Minibinder mutations against an NTF2 fold protein

The target was an NTF2 fold domain-containing protein from Flavobacteriia, and the sequence used may be a single domain of it. Its site combined a helical surface with a neighbouring strand, and the binder was an 81-residue minibinder.

Target sequence: MESPLIPKKENAIDYAENILFELYGKEKIQYEKPYQIHLICDYWIMTGTLPKGMKGGTFELVFDSWNGKILILKHGK

Starting binder sequence: GEPDYEYVLVILVELRNVETGEILRRIVRVPVPSSIDARESVRIFRDTVEDVEEDAGEGFEVEEETLLKLPKDAAFFLLTQ

In silico complex, binder last:
Amino acid sequence: MESPLIPKKENAIDYAENILFELYGKEKIQYEKPYQIHLICDYWIMTGTLPKGMKGGTFELVFDSWNGKILILKHGK
Amino acid sequence: GEPDYEYVLVILVELRNVETGEILRRIVRVPVPSSIDARESVRIFRDTVEDVEEDAGEGFEVEEETLLKLPKDAAFFLLTQ
Repeated sequence: MESPLIPKKENAIDYAENILFELYGKEKIQYEKPYQIHLICDYWIMTGTLPKGMKGGTFELVFDSWNGKILILKHGK
Repeated sequence: GEPDYEYVLVILVELRNVETGEILRRIVRVPVPSSIDARESVRIFRDTVEDVEEDAGEGFEVEEETLLKLPKDAAFFLLTQ
């Protein structure tokens, strides 16, 4: 029986953080917690949170739970 | 096997001139194999956004960046809407 490469929410957060930290820096991404994380049709969908009163955007990252390939990656400055 | 190039990374960059407030929007399409992994996708994304920002000229800074991985037929359809 096969299983997804990224089967659980905890795994998805770790995977996504590795990508986002490399692109934008650990401090910036951790500032955008809490994360929203959902598994929909075998895709992990993860978004951040921009604190009230802050300008700019946060991230969206969508990746395949089975193989980790990226479908969508978005970040506002 | 031989890589297919049946997918396209569609990279959308929105920039703002910090002096004038002017907004520029740029779309870059990069043909890629369906097998492209996350590391290579991230590398292309980063390099492309950097090139776009440099080409935009003095004062323009990236305000938003987006990567979409689409089948090439969908990428064509999307851009003709």

The helical side of the target's site presented Tyr15, Ile19, Glu22, Leu23 and Tyr24. The strand ran from Leu71 to Gly76, with loop residues Gly68, Lys69 and Ile70 before it and Lys77 after it. The starting binder paired Glu63 through Lys69 of its third strand with this stretch, backbone to backbone, and its first helix met the site through Ala38, Val42, Phe45 and Arg46. All structures and binding outcomes here were computed, and none was measured.

With S34M and A38G in place, the binder was predicted to fall far short of the parent sequence, at this point the starting binder. In the parent, Ser34 lay in a loop that grazed target Lys69, and Ala38 in the helix rested against target Ile70. The new design could not be placed reliably on the target. Glycine may have cost both a packing methyl group and some helix stability, but its effect could not be separated from that of the methionine.

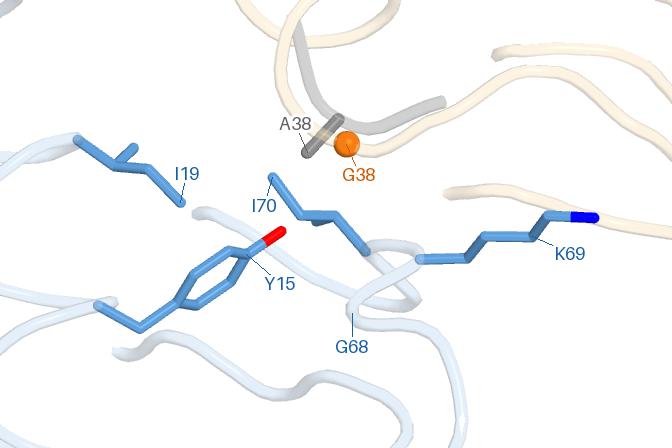
The binder's A38G mutation, with the old side chain in gray, the new residue in orange, and target residues including Lys69 and Ile70 in blue. Here and below, any dashes link polar atoms that lie close in one sampled model; the discussion ignores those that don't recur across predictions.

F45Y and V62L, compared with the parent sequence, were predicted to reduce affinity sharply. Phe45 in the binder's helix had packed against target Leu73, while Val62 in its third strand had only brushed target Lys77. No dependable binding mode emerged. Tyrosine may have brought a hydroxyl into a place that favored a nonpolar ring, although the larger leucine could also have contributed.

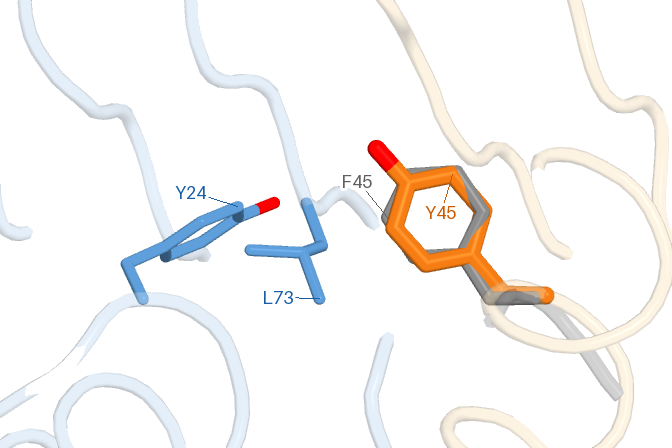
The binder's F45Y mutation, overlaid on the parent's pose beside target Tyr24 and Leu73.

Predicted binding after A38R and E64D was much weaker than the parent's. Binder Arg38 reached beyond target Ile70 to Tyr15 and Ile19. On the binder's strand, Asp64 kept the salt bridge to target Lys74 but lost the glutamate's packing against Lys74 and Gly76. A long, charged arginine may have suited its largely hydrophobic surroundings poorly despite touching more of them, though neither mutation was tested alone.

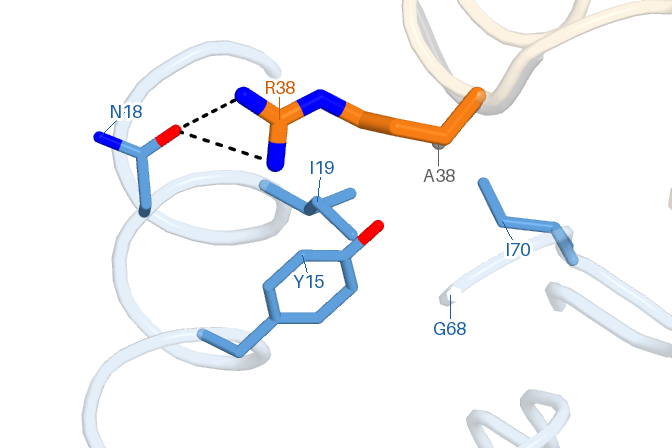
The binder's A38R mutation near target Tyr15, Ile19 and Ile70.

Set against the parent sequence, E6P with E65P gave far weaker modelled binding. Binder Glu6 sat in a loop with no lasting target contact. Binder Glu65, in the paired strand, had packed against and hydrogen bonded to target Tyr24 while its backbone bonded to target His75. The design had no trustworthy pose. Proline lacks an amide hydrogen and fits poorly in a paired strand, which made position 65 the likelier cause.

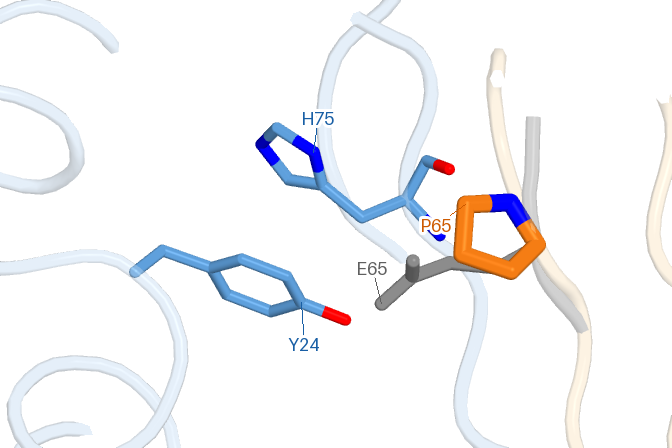
The binder's E65P mutation, superimposed on the parent's pose with target Tyr24 and His75.

With F45L and L67P in place, the binder was computed to underperform the parent sequence by a wide margin. Binder Phe45 and Leu67 had converged on target Leu73 from the helix and the strand, and Leu67 had also paired with its backbone. The placement of the new design was uncertain. Proline probably disturbed the strand pairing, and the smaller side chain at position 45 may have loosened the packing.

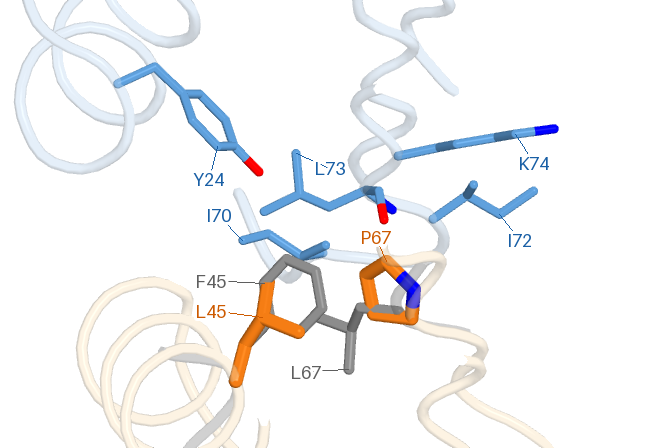
The binder's L67P and F45L mutations, laid over the parent's pose near target Tyr24, Ile70 and Leu73.

E6P alone, compared with the parent sequence, was predicted to leave affinity about the same, and it was not retained. Neither glutamate nor proline in this binder loop made a persistent contact with the target. That tolerance pointed to E65P as the damaging member of the earlier pair.

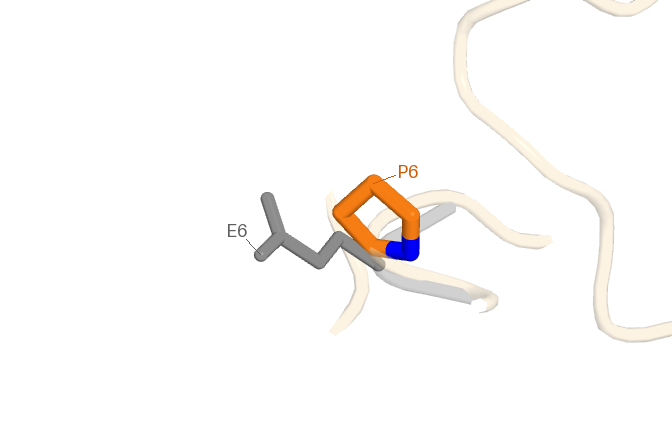
The binder's E6P mutation, with no target residue near enough to be shown.

Modelled binding after L67H was far weaker than the parent's. The binder's leucine had met target Leu73 through both side chain and backbone, whereas the histidine design found no convincing pose. Histidine can still form backbone hydrogen bonds, so the result suggested that the nonpolar character or shape of leucine mattered in its own right.

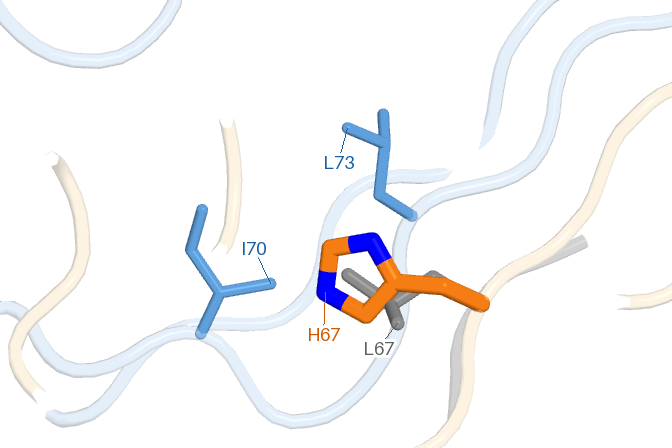
The binder's L67H mutation beside target Ile70 and Leu73.

L67I with L68A came out weaker than the parent sequence in the prediction. Binder Ile67 preserved both the backbone pairing and the packing with target Leu73. Binder Leu68 had lain against target Ile72, but alanine only skimmed that residue and target Leu71. The lost hydrophobic cover offered a plausible explanation, although a cost from the different branching of isoleucine could not be excluded.

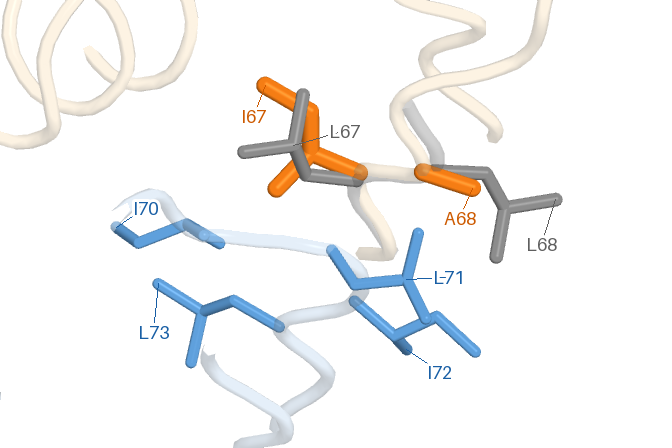
The binder's L67I and L68A mutations alongside target Ile70, Leu71, Ile72 and Leu73.

With I36V and E64T in place, the binder was predicted to outperform the parent sequence, and both mutations were carried forward. In the binder's loop, Val36 grazed target Lys69 just as isoleucine had. Binder Thr64 gave up the glutamate's packing and its salt bridge to target Lys74, making only light contact with target His75 and Gly76. The contacts did not explain the gain. Threonine's preference for strands may have helped, but neither mutation could be credited separately.

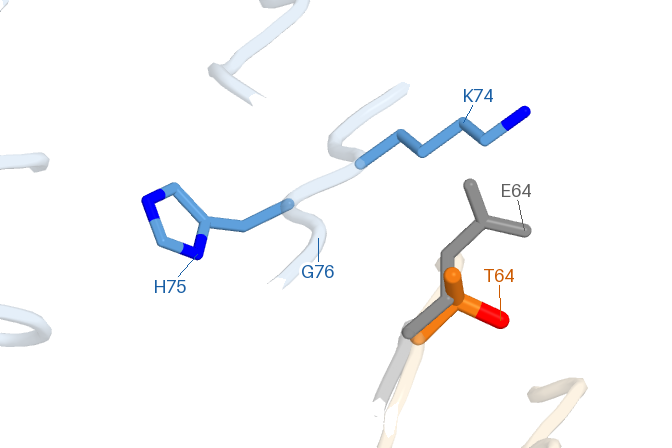
The binder's E64T mutation next to target Lys74, His75 and Gly76.

F45Y and L67D, compared with the new parent sequence, were expected to reduce affinity greatly. Both replaced binder residues had covered target Leu73, and the design could not be positioned with confidence. Burying an aspartate against leucine was probably costly. F45Y had now appeared in two poorly rated designs, but never by itself.

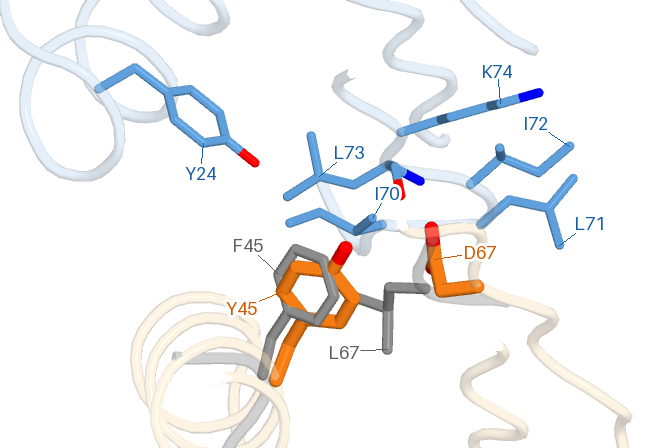
The binder's L67D and F45Y mutations, overlaid on the parent's pose near target Tyr24, Ile70 and Leu73.

Computed binding after V42N was much weaker than the parent's. Val42 in the binder's helix had sat against target Leu23, and asparagine left no reliable model of the complex. The two side chains are close in size, so the likely problem was a polar amide in a hydrophobic contact.

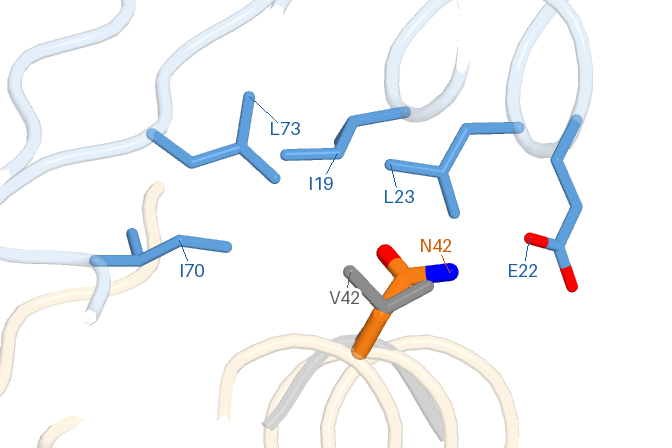
The binder's V42N mutation, superimposed on the parent's pose among target Ile19, Glu22, Leu23, Ile70 and Leu73.

Against the parent sequence, R46Y was predicted to bind far more weakly. Arg46 in the binder's helix had formed a salt bridge with target Glu22 and leaned on target Leu23. The tyrosine design had no well-defined pose. Arginine offers a positive tip on a flexible hydrocarbon stem, a combination that a rigid, neutral ring presumably could not replace.

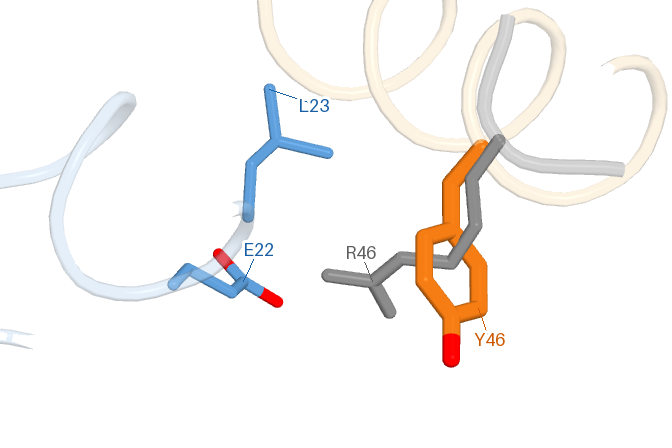
The binder's R46Y mutation beside target Glu22 and Leu23.

With K69L in place, the binder was predicted to outperform the parent sequence by a large margin, and this design became the parent. The binder's Lys69, in the paired strand, had been close to the target's own Lys69, putting like charges together. Leucine instead packed against that target lysine and kept the backbone hydrogen bond to target Leu71. Elsewhere, binder Val36 gained a backbone hydrogen bond to target Lys69, and binder Phe45 gained contact with target Leu23. Exchanging repulsion for nonpolar packing probably let the surrounding interface settle more closely.

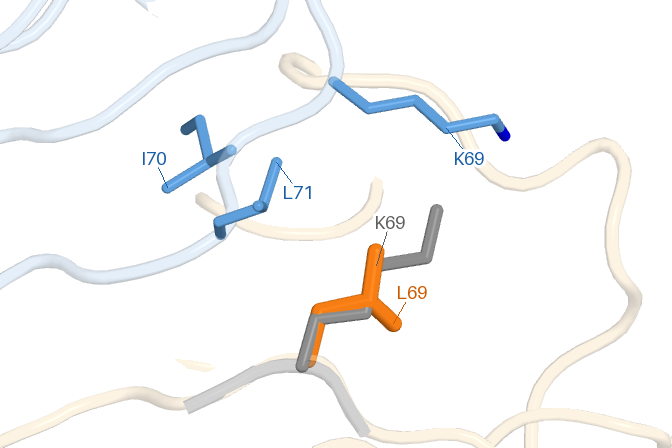
The binder's K69L mutation with target Lys69, Ile70 and Leu71.

T64S and E65D, compared with this parent sequence, were predicted to reduce affinity. Binder Ser64 made the same faint contacts as threonine, and binder Asp65 retained the interactions with target Tyr24 and His75. Farther away, binder Arg46 lost its packing against target Leu23. The local contacts did not account for the decline, though serine and aspartate both tend to favor strands less than the residues they replaced.

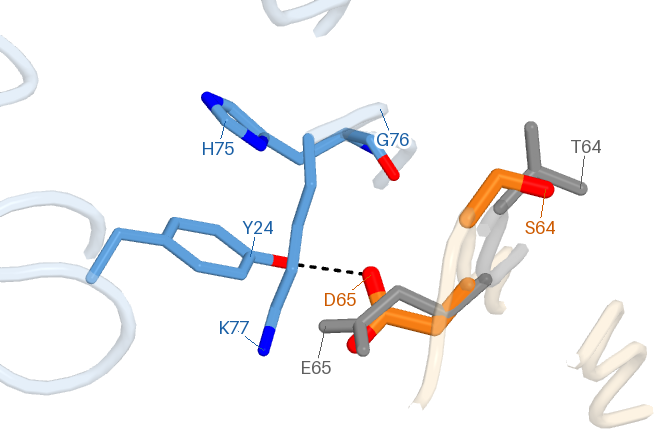
The binder's E65D and T64S mutations near target Tyr24, His75 and Gly76.

Predicted binding after L67K and L69V was far weaker than the parent's. Binder Lys67 kept the interactions with target Leu73, and also packed against target Ile70 and hydrogen bonded to its backbone. Binder Val69 stayed paired with target Leu71, but its packing moved from target Lys69 to Ile70 and Leu71. Binder Tyr7 now touched target Lys69, and binder Arg39 and Glu61 formed salt bridges with target Glu22 and Lys77, respectively. However, binder Ser34 and Val36 lost their backbone hydrogen bonds to target Lys69. That loss, or the charge placed among hydrophobic residues, may have outweighed the additions.

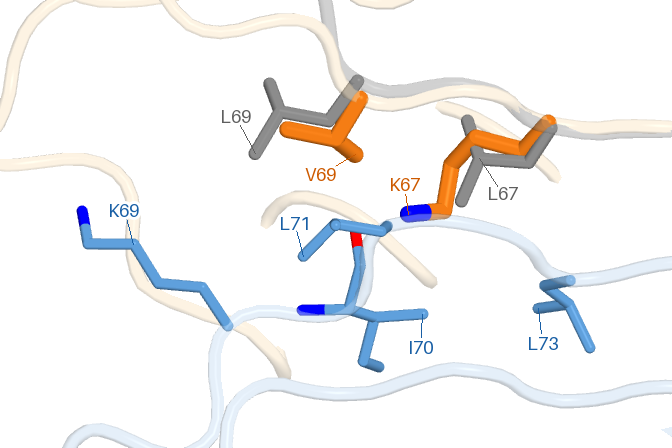
The binder's L67K and L69V mutations alongside target Lys69, Ile70, Leu71 and Leu73.

Relative to the parent sequence, V62W with L67W gave much weaker computed binding. Where the binder's valine had only brushed target Lys77, Trp62 spread over target Tyr24, Gly76 and Lys77. Binder Trp67 maintained the interactions with target Leu73, adding packing against target Ile70 and a hydrogen bond to its backbone. Binder Glu61 also gained a salt bridge to target Lys77, and binder Leu69 packed against target Leu71. These extra contacts left the result unexplained, though the bulky rings may have strained the fit.

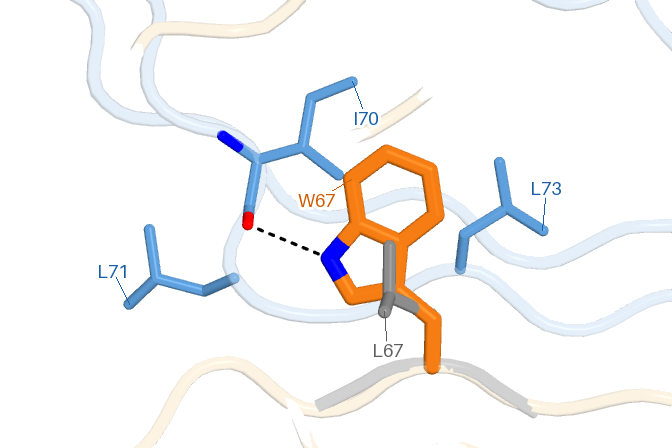
The binder's L67W mutation beside target Ile70, Leu71 and Leu73.

With F45M in place, the binder was predicted to underperform the parent sequence. Methionine reached from the binder's helix to target Leu23 and Leu73, just as phenylalanine had. Since the partners were unchanged, the rigid, flat ring may simply have filled the space better than a flexible chain.

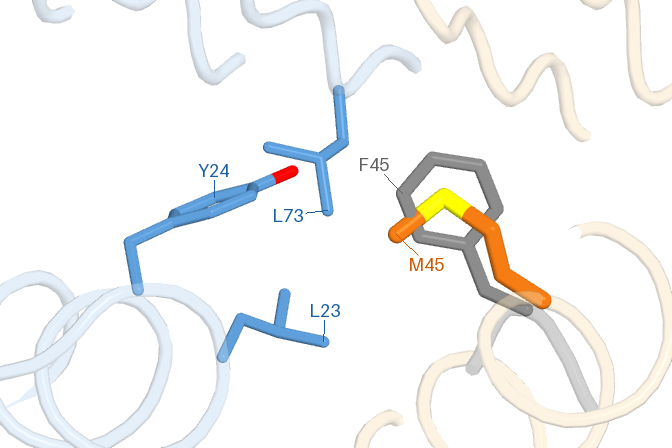
The binder's F45M mutation among target Leu23, Tyr24 and Leu73.

E50R, compared with the parent sequence, was predicted to roughly preserve affinity, and it was not kept. Position 50 lay in the binder's helix but made no sustained target contact with either side chain, which probably explained why reversing its charge mattered so little.

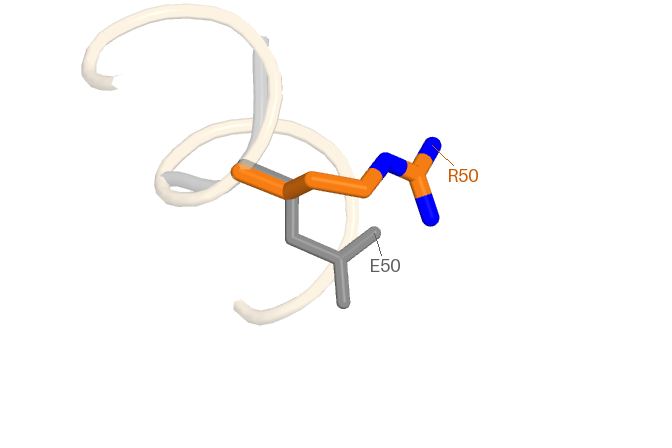
The binder's E50R mutation, with no target residue close enough to appear.

The best design overall carried I36V, E64T and K69L. It was predicted to bind far better than the starting binder, and its interface was modelled with confidence.

Final binder sequence: GEPDYEYVLVILVELRNVETGEILRRIVRVPVPSSVDARESVRIFRDTVEDVEEDAGEGFEVETETLLLLPKDAAFFLLTQ

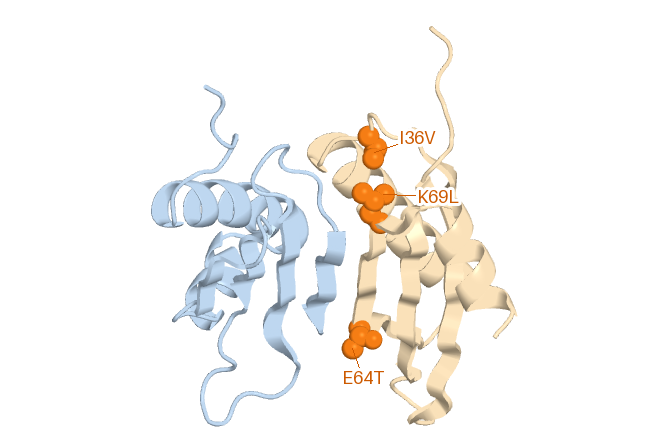
The whole final complex, with the target in pale blue, the binder in pale orange, and the side chains changed by I36V, E64T and K69L as orange spheres.

Taken together, the predictions favored a binder strand paired with the target backbone, with binder positions 63, 65, 67 and 69 opposite target Lys77, His75, Leu73 and Leu71. The clearest gain came from leucine at binder position 69, in place of a positive charge beside target Lys69. The preferred strand also had Leu67 against target Leu73, Leu68 against target Ile72, Thr66 against target Lys74 and Glu65 engaging target Tyr24. Binder position 64 did not need its salt bridge, and threonine there was favored together with Val36, in a loop whose backbone ultimately bonded to target Lys69.

On the binder's helix, the predictions favored a small Ala38 against target Ile70, a nonpolar Val42 against target Leu23, the ring of Phe45 across target Leu23 and Leu73, and a positive Arg46 facing target Glu22. They disfavored designs with proline in the paired strand, a polar residue at binder position 42, or polar, charged or very bulky residues at binder position 67, although several of these were tested only alongside other mutations. Additional contacts alone were a poor guide, and predicted binding was best with an intact strand pairing flanked by well-fitting hydrophobic side chains.